# Reviewing an antibody Fv designed against Gar1

The starting design is an antibody Fv whose heavy and light chains both meet Gar1, an H/ACA RNA-protein complex protein from the Asgard group. Every structure and binding effect here is computed, not measured. Numbering runs sequentially along each chain rather than following an antibody scheme.

Target: MNLRRLGKVLHVSKTGSIILRTQKIPGIGTSVVDKSLDRIGTVSDVFGPVTHPYVAVSPANNVDTDRLVNRVLYLYEG

Starting design: VH: QVQLKESGPGLVAPSQSLSITCTVSGFSITDSAFNWVRQPPGKGLEWLGMILFNGKQYYNSALKSRLSISKDNSKSQVFLKMNSLHTDDTARYYCARVSPVNPSYWGQGTTLTVSS VL: DIQMTQSPASLSASVGETVTITCRASGNIDDFLAWYQQKQGKSPQLLVYYADDLADGVPSRFSGSGSGTQYSLKINSLQPEDFGSYYCQHFYFGQRTFGGGTKLEIK

Predicted complex (target, then binder):
Amino acid sequence: MNLRRLGKVLHVSKTGSIILRTQKIPGIGTSVVDKSLDRIGTVSDVFGPVTHPYVAVSPANNVDTDRLVNRVLYLYEG
Amino acid sequence: QVQLKESGPGLVAPSQSLSITCTVSGFSITDSAFNWVRQPPGKGLEWLGMILFNGKQYYNSALKSRLSISKDNSKSQVFLKMNSLHTDDTARYYCARVSPVNPSYWGQGTTLTVSS
Amino acid sequence: DIQMTQSPASLSASVGETVTITCRASGNIDDFLAWYQQKQGKSPQLLVYYADDLADGVPSRFSGSGSGTQYSLKINSLQPEDFGSYYCQHFYFGQRTFGGGTKLEIK
């Protein structure tokens, strides 16, 4: 299992994207999962400081994004 | 309304194979991980394995050689197969979706009796 | 594989008492731990996720705690409806393991 800690969710944007900060830039299009290994969404954008960037995750269908705030999410890399 | 319903043979002879189908209604299974869990009569819960959103499977290491989990997203079904049954495999078999961010669901389970 | 040692195996307590159930993991599970309640004849129900986060609808008299390898479920002010079996489960990465269970009997 190729599972890497992405980071803790800070908030959900007005457009519905899941926003968090991370230490290492993830690949755009990488699947994002929770601790139960459900797919939460996909990395859609990376922005901000190079050394501690913000990451936007586009949520999958039927994800209750309000429950994600303060949860740790993971990159599922294959 | 969400429902997980297990359907299996009920009674099977030793050395035969078990096939159980979990039929899911009320949500798309495409992005969810599903677990199989069993409980022998009067005993505790035992995790058997899981299947992820992308079809990757993980198994209880003690049972891995006898287990196979698959799914069909278009039919909303998750499948469990277990080979080389023993009388010790007599149990209630559950399918479950457990999530901290979405509601968690368990089927009511289906009983398997392994007896000659 | 990470094993879960749950104790006690059975517990008898009176309504109004406080009880604690413990689980020890054989390795660090980083709060990838859940607690389940199972009433007789029913499917398991999630009580606690992430070691200390109560599932929706679970009364506040339940609380989870712990980190690393040591985790606890505490039930304050026991009610008659709390009797049944309790299980911890780690879900660290692609593995899941239940503890052996605790049967809680109310007197």
């Amino acid at each position: 299992m190729n599972l890497r800690r992405l980071g803790k969710v800070l908030h959900v944007s007005k457009t519905g994207s899941i926003i968090l900060r991370t230490q290492k830039i993830p690949g755009i299009g990488t699947s994002v999962v929770d601790k139960s290994l459900d797919r939460i969404g996909t990395v859609s954008d990376v922005f901000g400081p190079v050394t501690h960037p913000y990451v936007a995750v586009s949520p999958a269908n039927n994800v209750d994004t309000d429950r994600l705030v303060n949860r740790v999410l993971y990159l599922y890399e294959g | 309304q969400v429902q997980l319903k297990e359907s299996g043979p009920g009674l099977v002879a030793p050395s035969q194979s078990l096939s159980i189908t979990c039929t899911v209604s009320g949500f798309s299974i495409t992005d969810s991980a599903f677990n199989w869990v069993r409980q022998p009569p009067g005993k505790g819960l035992e995790w058997l394995g899981m299947i992820l959103f992308n079809g990757k499977q993980y198994y209880n290491s003690a049972l891995k050689s006898r287990l196979s989990i698959s799914k069909d997203n278009s039919k909303s079904q998750v499948f469990l197969k277990m080979n080389s049954l023993h009388t010790d495999d007599t149990a209630r078999y559950y399918c479950a979706r457990v999530s901290p961010v979405n509601p968690s669901y368990w089927g009511q389970g289906t009983t398997l009796t392994v007896s000659s | 594989d990470i094993q879960m040692t749950q104790s006690p195996a059975s517990l008898s307590a009176s309504v109004g008492e406080t009880v604690t159930i413990t689980c020890r993991a054989s390795g660090n599970i980083d709060d990838f731990l859940a607690w389940y309640q199972q009433k007789q004849g029913k499917s398991p129900q999630l009580l606690v996720y992430y070691a200390d986060d109560l599932a929706d609808g679970v009364p506040s008299r339940f609380s989870g705690s712990g980190s690393g390898t040591q985790y606890s479920l505490k039930i304050n002010s026991l009610q008659p409806e709390d009797f049944g079996s309790y299980y911890c489960q780690h879900f660290y990465f692609g593995q899941r393991t239940f503890g052996g269970g605790t049967k809680l009997e109310i007197k």

The Fv sits across the target's D34–R39 loop. Heavy-chain D31 and R97 form salt bridges with target R39 and D38, while CDR-H2 covers target V33, L37 and Y76. Light-chain aromatics flank target K35, and light-chain D53 and D56 pair with target R71 and R67. Each mutant is compared with the baseline, the best design up to that point.

## Heavy-chain F53M, light-chain Y50P

As far as predicted binding goes, heavy-chain F53M with light-chain Y50P is highly detrimental. In the baseline, F53 in CDR-H2 rests against target V33, R39 and Y76, and Y50 in CDR-L2 against target K35 and R71. The mutant cannot be placed reliably. Both swaps remove a broad ring, and proline may also distort its loop.

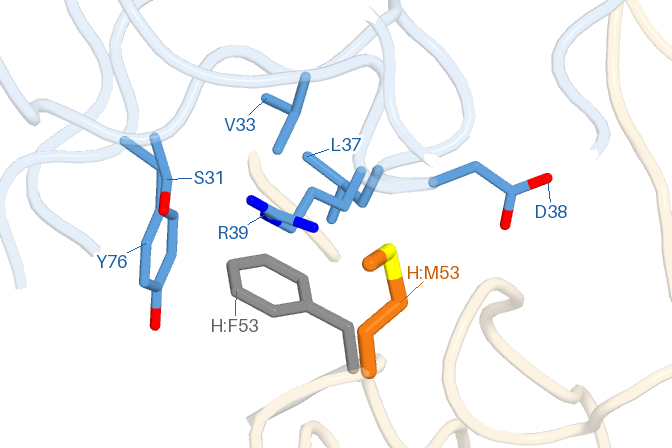
Heavy-chain F53M, overlaid on the baseline pose near target V33, R39 and Y76, with the old side chain gray, the new one orange and target residues blue. The close-ups each come from a single predicted structure, whose polar contacts are dashed; the description keeps to bonds found in a majority of the models.

## Heavy-chain D31S, light-chain R96L

According to the prediction, heavy-chain D31S with light-chain R96L makes the Fv worse at holding the target. Serine cannot keep the CDR-H1 salt bridge to target R39, and leucine cannot replace the arginine's hydrogen bond from CDR-L3 to the target S36 backbone. Either loss could matter, though the new pose is uncertain.

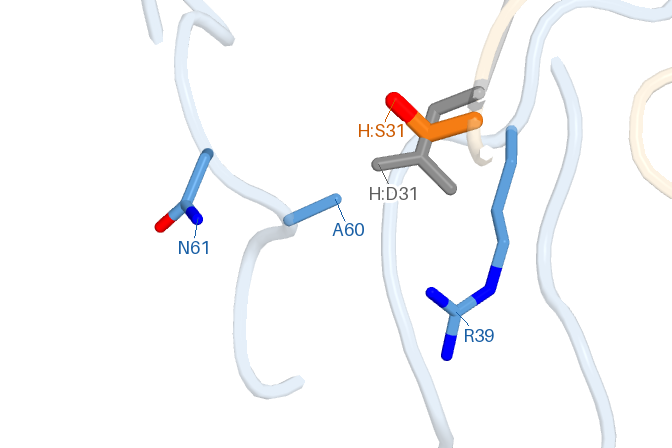
Heavy-chain D31S beside target R39, A60 and N61.

## Heavy-chain F53I and N54R

Heavy-chain F53I with N54R has a strongly unfavorable computed effect on binding. Both original residues touch target Y76, with N54 hydrogen bonding to it. No dependable pose emerges. Branched isoleucine may fit the ring's site poorly, and arginine brings bulk and positive charge to a loop near target R39.

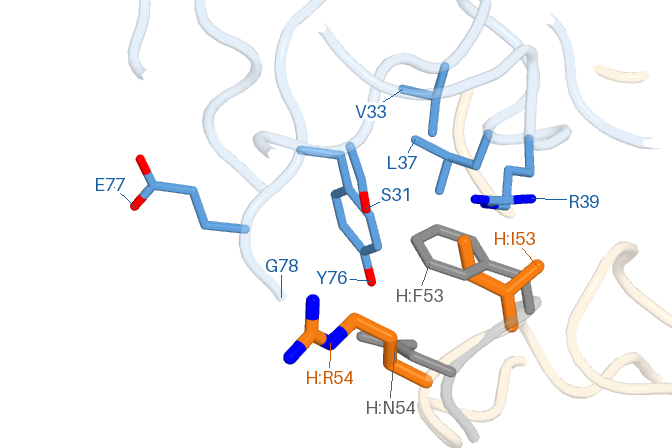
Heavy-chain F53I and N54R with target V33, R39 and Y76.

## Heavy-chain F53V, light-chain F91P

With heavy-chain F53V and light-chain F91P, predicted affinity falls far below the baseline. The mutant's placement is unresolved. Valine probably covers too little of the target surface, while proline removes the CDR-L3 ring that lies against target K35 and constrains the backbone.

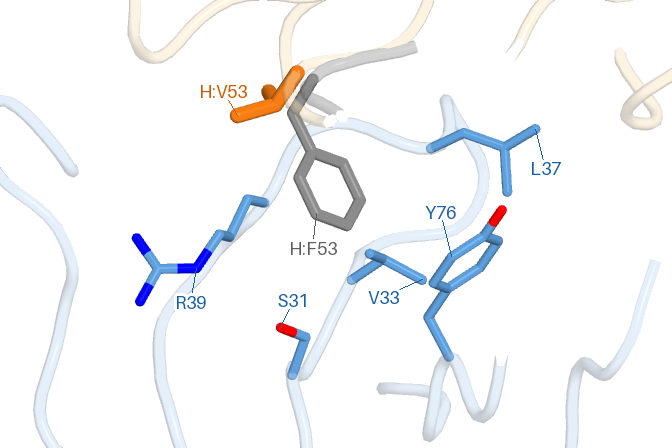
Heavy-chain F53V, overlaid on the baseline pose near target V33, R39 and Y76.

## Heavy-chain N102Q, light-chain F93L

The Fv with heavy-chain N102Q and light-chain F93L is a much stronger predicted hit. In CDR-H3, position 102 trades a hydrogen bond to the target D64 backbone for contact with target V63. Leucine at light-chain 93 keeps target M1, leaves L3 and gains K35, including a backbone-to-backbone hydrogen bond. Light-chain Y92 now bonds to K35 too.

The smaller leucine may let CDR-L3 settle closer to the target loop, although the two swaps' contributions cannot be separated. Both enter the baseline.

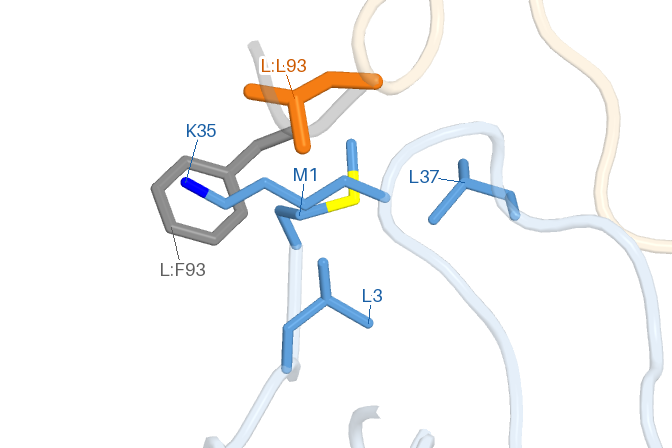
Light-chain F93L among target M1, L3, K35 and L37.

## Heavy-chain F53Y, light-chain Y92E

For modelled binding, heavy-chain F53Y with light-chain Y92E is severely detrimental. The baseline's F53 now also reaches target S31, and its Y92 lies along target K35. The mutant has no trustworthy pose. The added hydroxyl may crowd the phenylalanine site, or glutamate may be a poor substitute for a ring against lysine's carbon chain, despite the complementary charge.

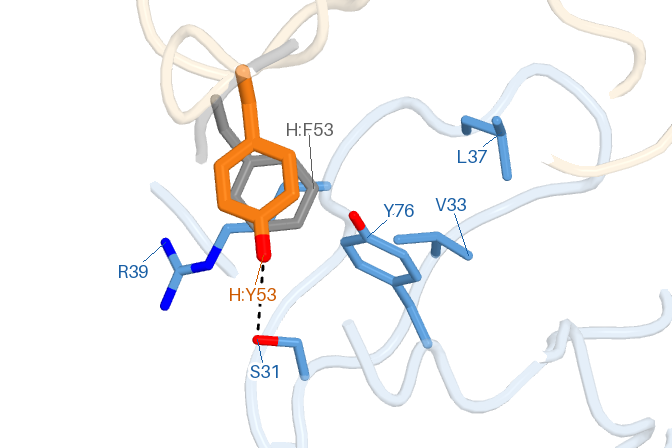
Heavy-chain F53Y facing target S31, V33, R39 and Y76.

## Heavy-chain F53S and Q102H

Heavy-chain F53S with Q102H is predicted to make the Fv far worse at holding the target. Serine offers almost none of phenylalanine's nonpolar surface, and histidine puts a stiffer group where glutamine meets target V63. The pose is again uncertain. The repeated losses suggest that F53 matters, but each comes with a second swap.

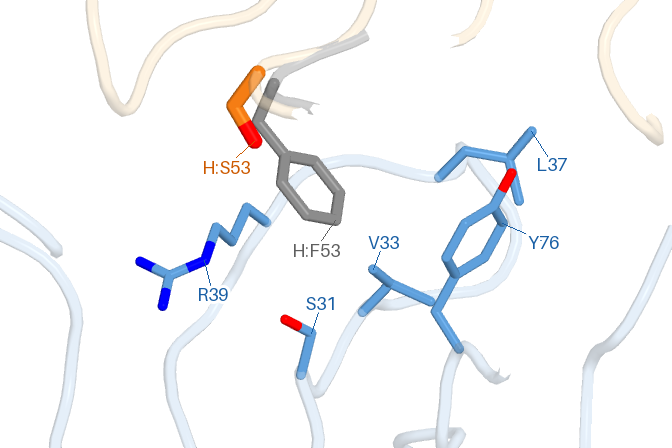
Heavy-chain F53S, overlaid on the baseline pose near target S31, V33, R39 and Y76.

## Heavy-chain M50Y, light-chain D56K

The computed effect of heavy-chain M50Y with light-chain D56K is unfavorable. The baseline's M50 has no consistent target contact, and tyrosine only grazes target S36 and L37. Lysine at light-chain 56 loses the salt bridge to target R67. Light-chain D53 also loses a bridge to R67, and light-chain Y92 its bond to target K35. Repulsion between lysine and arginine is one plausible cause, and crowding by the new tyrosine another.

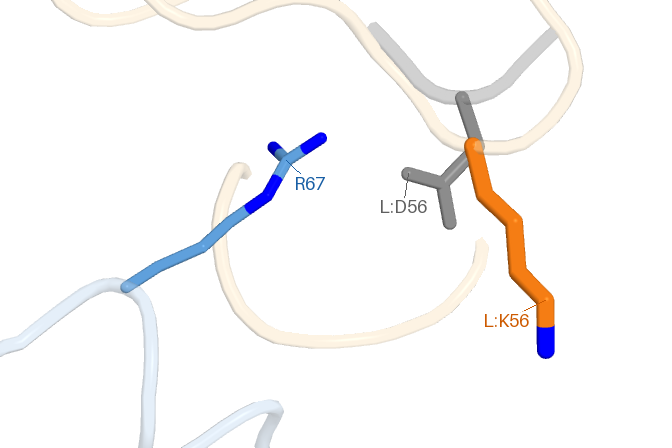
Light-chain D56K opposite target R67.

## Light-chain Y92D and L93G

Light-chain Y92D with L93G sharply diminishes predicted affinity. Aspartate keeps no lasting target contact, and glycine only brushes target M1 and L37, so both positions let go of target K35. The Fv shifts: CDR-H1 gains backbone hydrogen bonds around target D38 and R39, while heavy-chain V101 loses target V63 and D64. This suggests that CDR-L3 helps position the whole Fv.

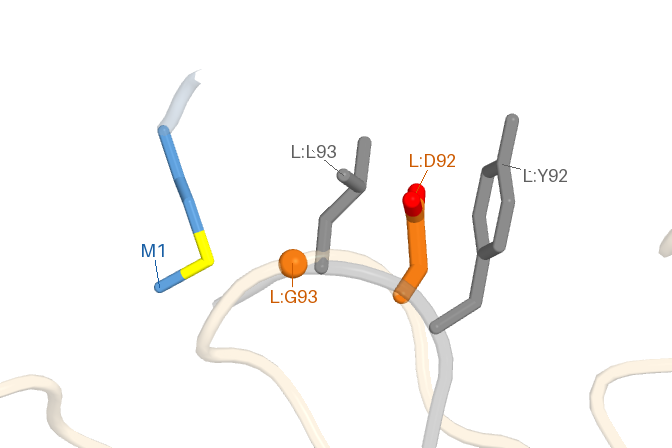
Light-chain L93G and Y92D near target M1, with the old binder overlaid on the new pose.

## Heavy-chain N54D, light-chain F32Y

Heavy-chain N54D with light-chain F32Y gives a stronger predicted hit than the baseline. N54 is by now only marginally in contact with target Y76, whereas aspartate sits against it and hydrogen bonds to it. In CDR-L1, tyrosine preserves the ring's contacts with target D34, K35 and S36 and adds a hydrogen bond to the K35 backbone. Both swaps add bonding with little change of shape, which may explain the gain. Both are carried forward.

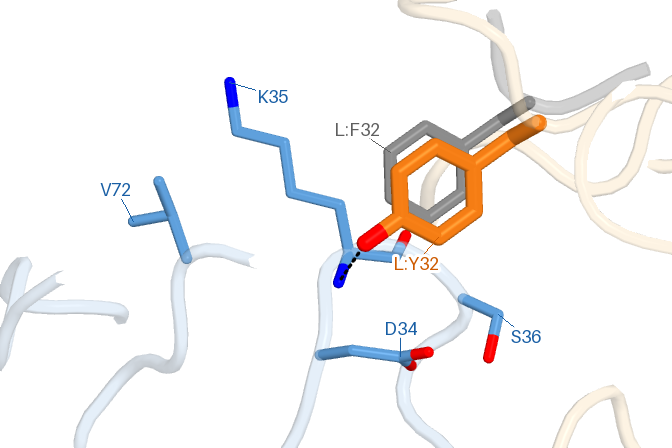
Light-chain F32Y along target D34, K35 and S36.

## Heavy-chain D54S, light-chain D56G

As far as computed binding goes, heavy-chain D54S with light-chain D56G is neutral. Serine keeps the hydrogen bond to target Y76, suggesting that a small polar group suffices. Glycine gives up the target R67 salt bridge, while heavy-chain Y58 gains target M1 and heavy-chain Q102 bonds to the target N61 backbone. The bridge appears dispensable in this setting. The baseline is unchanged.

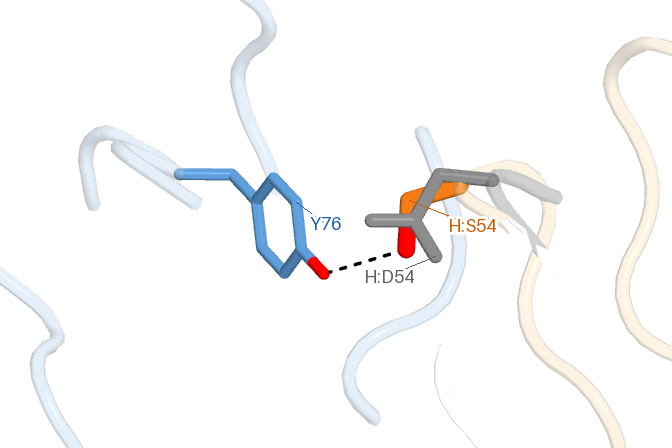
Heavy-chain D54S next to target Y76.

## Heavy-chain V98M and P103G

According to the model, heavy-chain V98M with P103G makes the Fv better at holding the target. The old CDR-H3 residues only skim target D38 and N62, respectively, and neither replacement makes a persistent contact. Heavy-chain Q102 moves from target V63 to a hydrogen bond with the R39 backbone, and heavy-chain D31 gains target A60. Light-chain D53 and L54 lose interactions with target R67.

Direct contacts at the swapped positions do not explain the gain, which may come from a reshaped CDR-H3. Both swaps join the baseline.

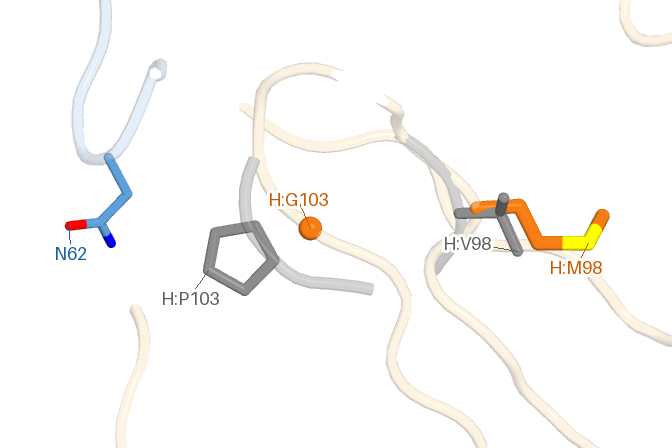
Heavy-chain P103G and V98M, with target N62.

## Heavy-chain Q102K, light-chain L93P

Heavy-chain Q102K with light-chain L93P has an unfavorable predicted effect on binding. Lysine retains the bond to the target R39 backbone and adds contact with target N62 and V63. Proline shifts from target M1 to L3 and still touches K35, but the backbone hydrogen bond disappears, consistent with proline's missing amide hydrogen. Light-chain Y32 also loses target D34, S36 and its K35 bond. The loosened light chain is the likelier cause.

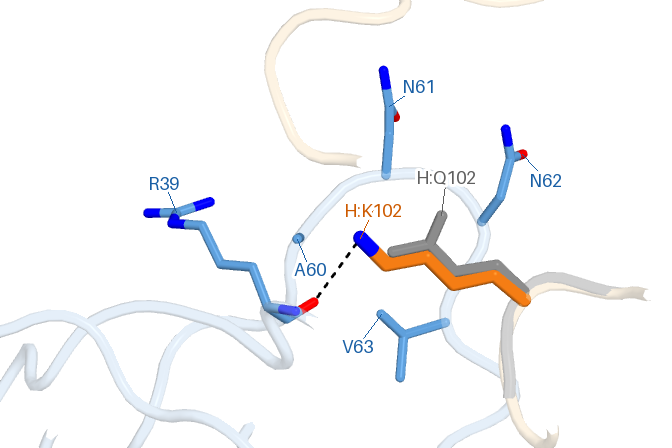
Heavy-chain Q102K near target R39, N62 and V63.

## Light-chain D53V and F91W

With light-chain D53V and F91W, predicted affinity stays about level. Valine abandons the target R71 salt bridge, and tryptophan exchanges phenylalanine's packing against target S36 for a backbone hydrogen bond. CDR-H3 gains contact with target S36, D38 and I40, while the light chain loses some with target D34 and K35. These changes may offset each other, and neither swap is kept.

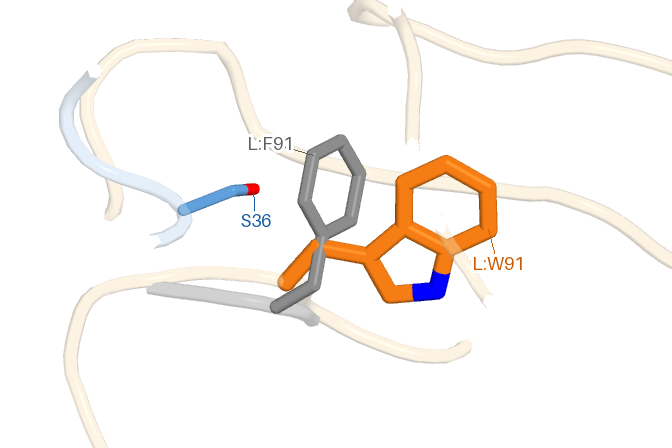
Light-chain F91W beside target S36.

## Heavy-chain Y58L, light-chain D53Y

The Fv with heavy-chain Y58L and light-chain D53Y is a comparable predicted hit to the baseline. Position 58 in CDR-H2 moves from target L37 to M1, which heavy-chain K56 also reaches. The new light-chain tyrosine only skirts target R67 and R71, so the R71 salt bridge is again lost without a clear net cost. The baseline stands.

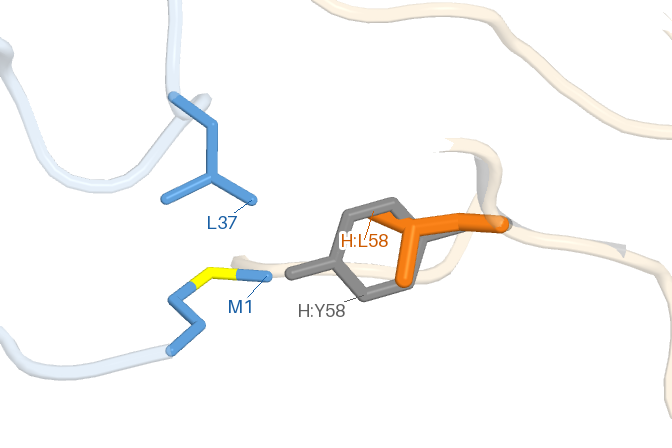
Heavy-chain Y58L with target M1 and L37.

## The resulting design

The best design combines heavy-chain N54D, V98M, N102Q and P103G with light-chain F32Y and F93L. Its predicted binding is far better than the starting design's, and its interface is modelled with confidence.

Final design: VH: QVQLKESGPGLVAPSQSLSITCTVSGFSITDSAFNWVRQPPGKGLEWLGMILFDGKQYYNSALKSRLSISKDNSKSQVFLKMNSLHTDDTARYYCARMSPVQGSYWGQGTTLTVSS VL: DIQMTQSPASLSASVGETVTITCRASGNIDDYLAWYQQKQGKSPQLLVYYADDLADGVPSRFSGSGSGTQYSLKINSLQPEDFGSYYCQHFYLGQRTFGGGTKLEIK

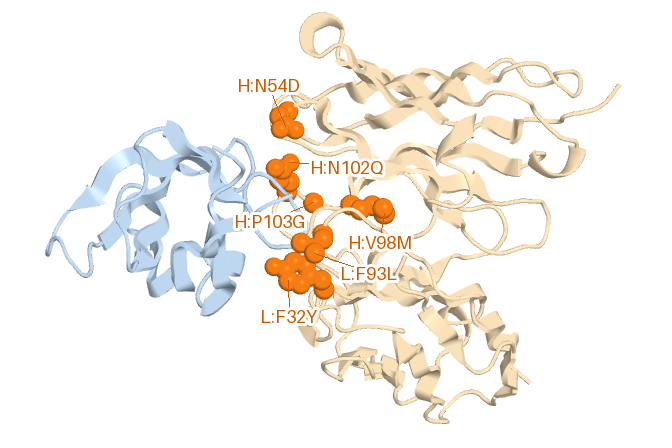
The whole final complex, with the target pale blue, the binder pale orange and side chains that differ from the start as orange spheres.

## What Gar1 wants from a binder

Because all swaps come in pairs, preferences at single positions are inferences. The predictions favor a close hold on the target's D34–R39 loop. On the light chain, that means tyrosines at 32 and 92 and leucine at 93 around target K35, an aromatic at 91, and R96 bonding to the target S36 backbone.

On the heavy chain, they favor phenylalanine at 53 against target S31, V33, R39 and Y76, a small hydrogen-bonding residue at 54, and an acid at 31 opposite target R39. In CDR-H3, the favored design has S99 bonding to target D38, V101 against target V63 and L68, and glutamine at 102 reaching the R39 backbone, supported perhaps by methionine at 98 and glycine at 103.

The light-chain salt bridges from 53 and 56 to target R71 and R67 look more negotiable, as does heavy-chain 58. The predictions argue against replacing heavy-chain F53, even with tyrosine, and against acids at light-chain 92, positive charge facing target R67, glycine at light-chain 93, and proline at light-chain 50, 91 or 93.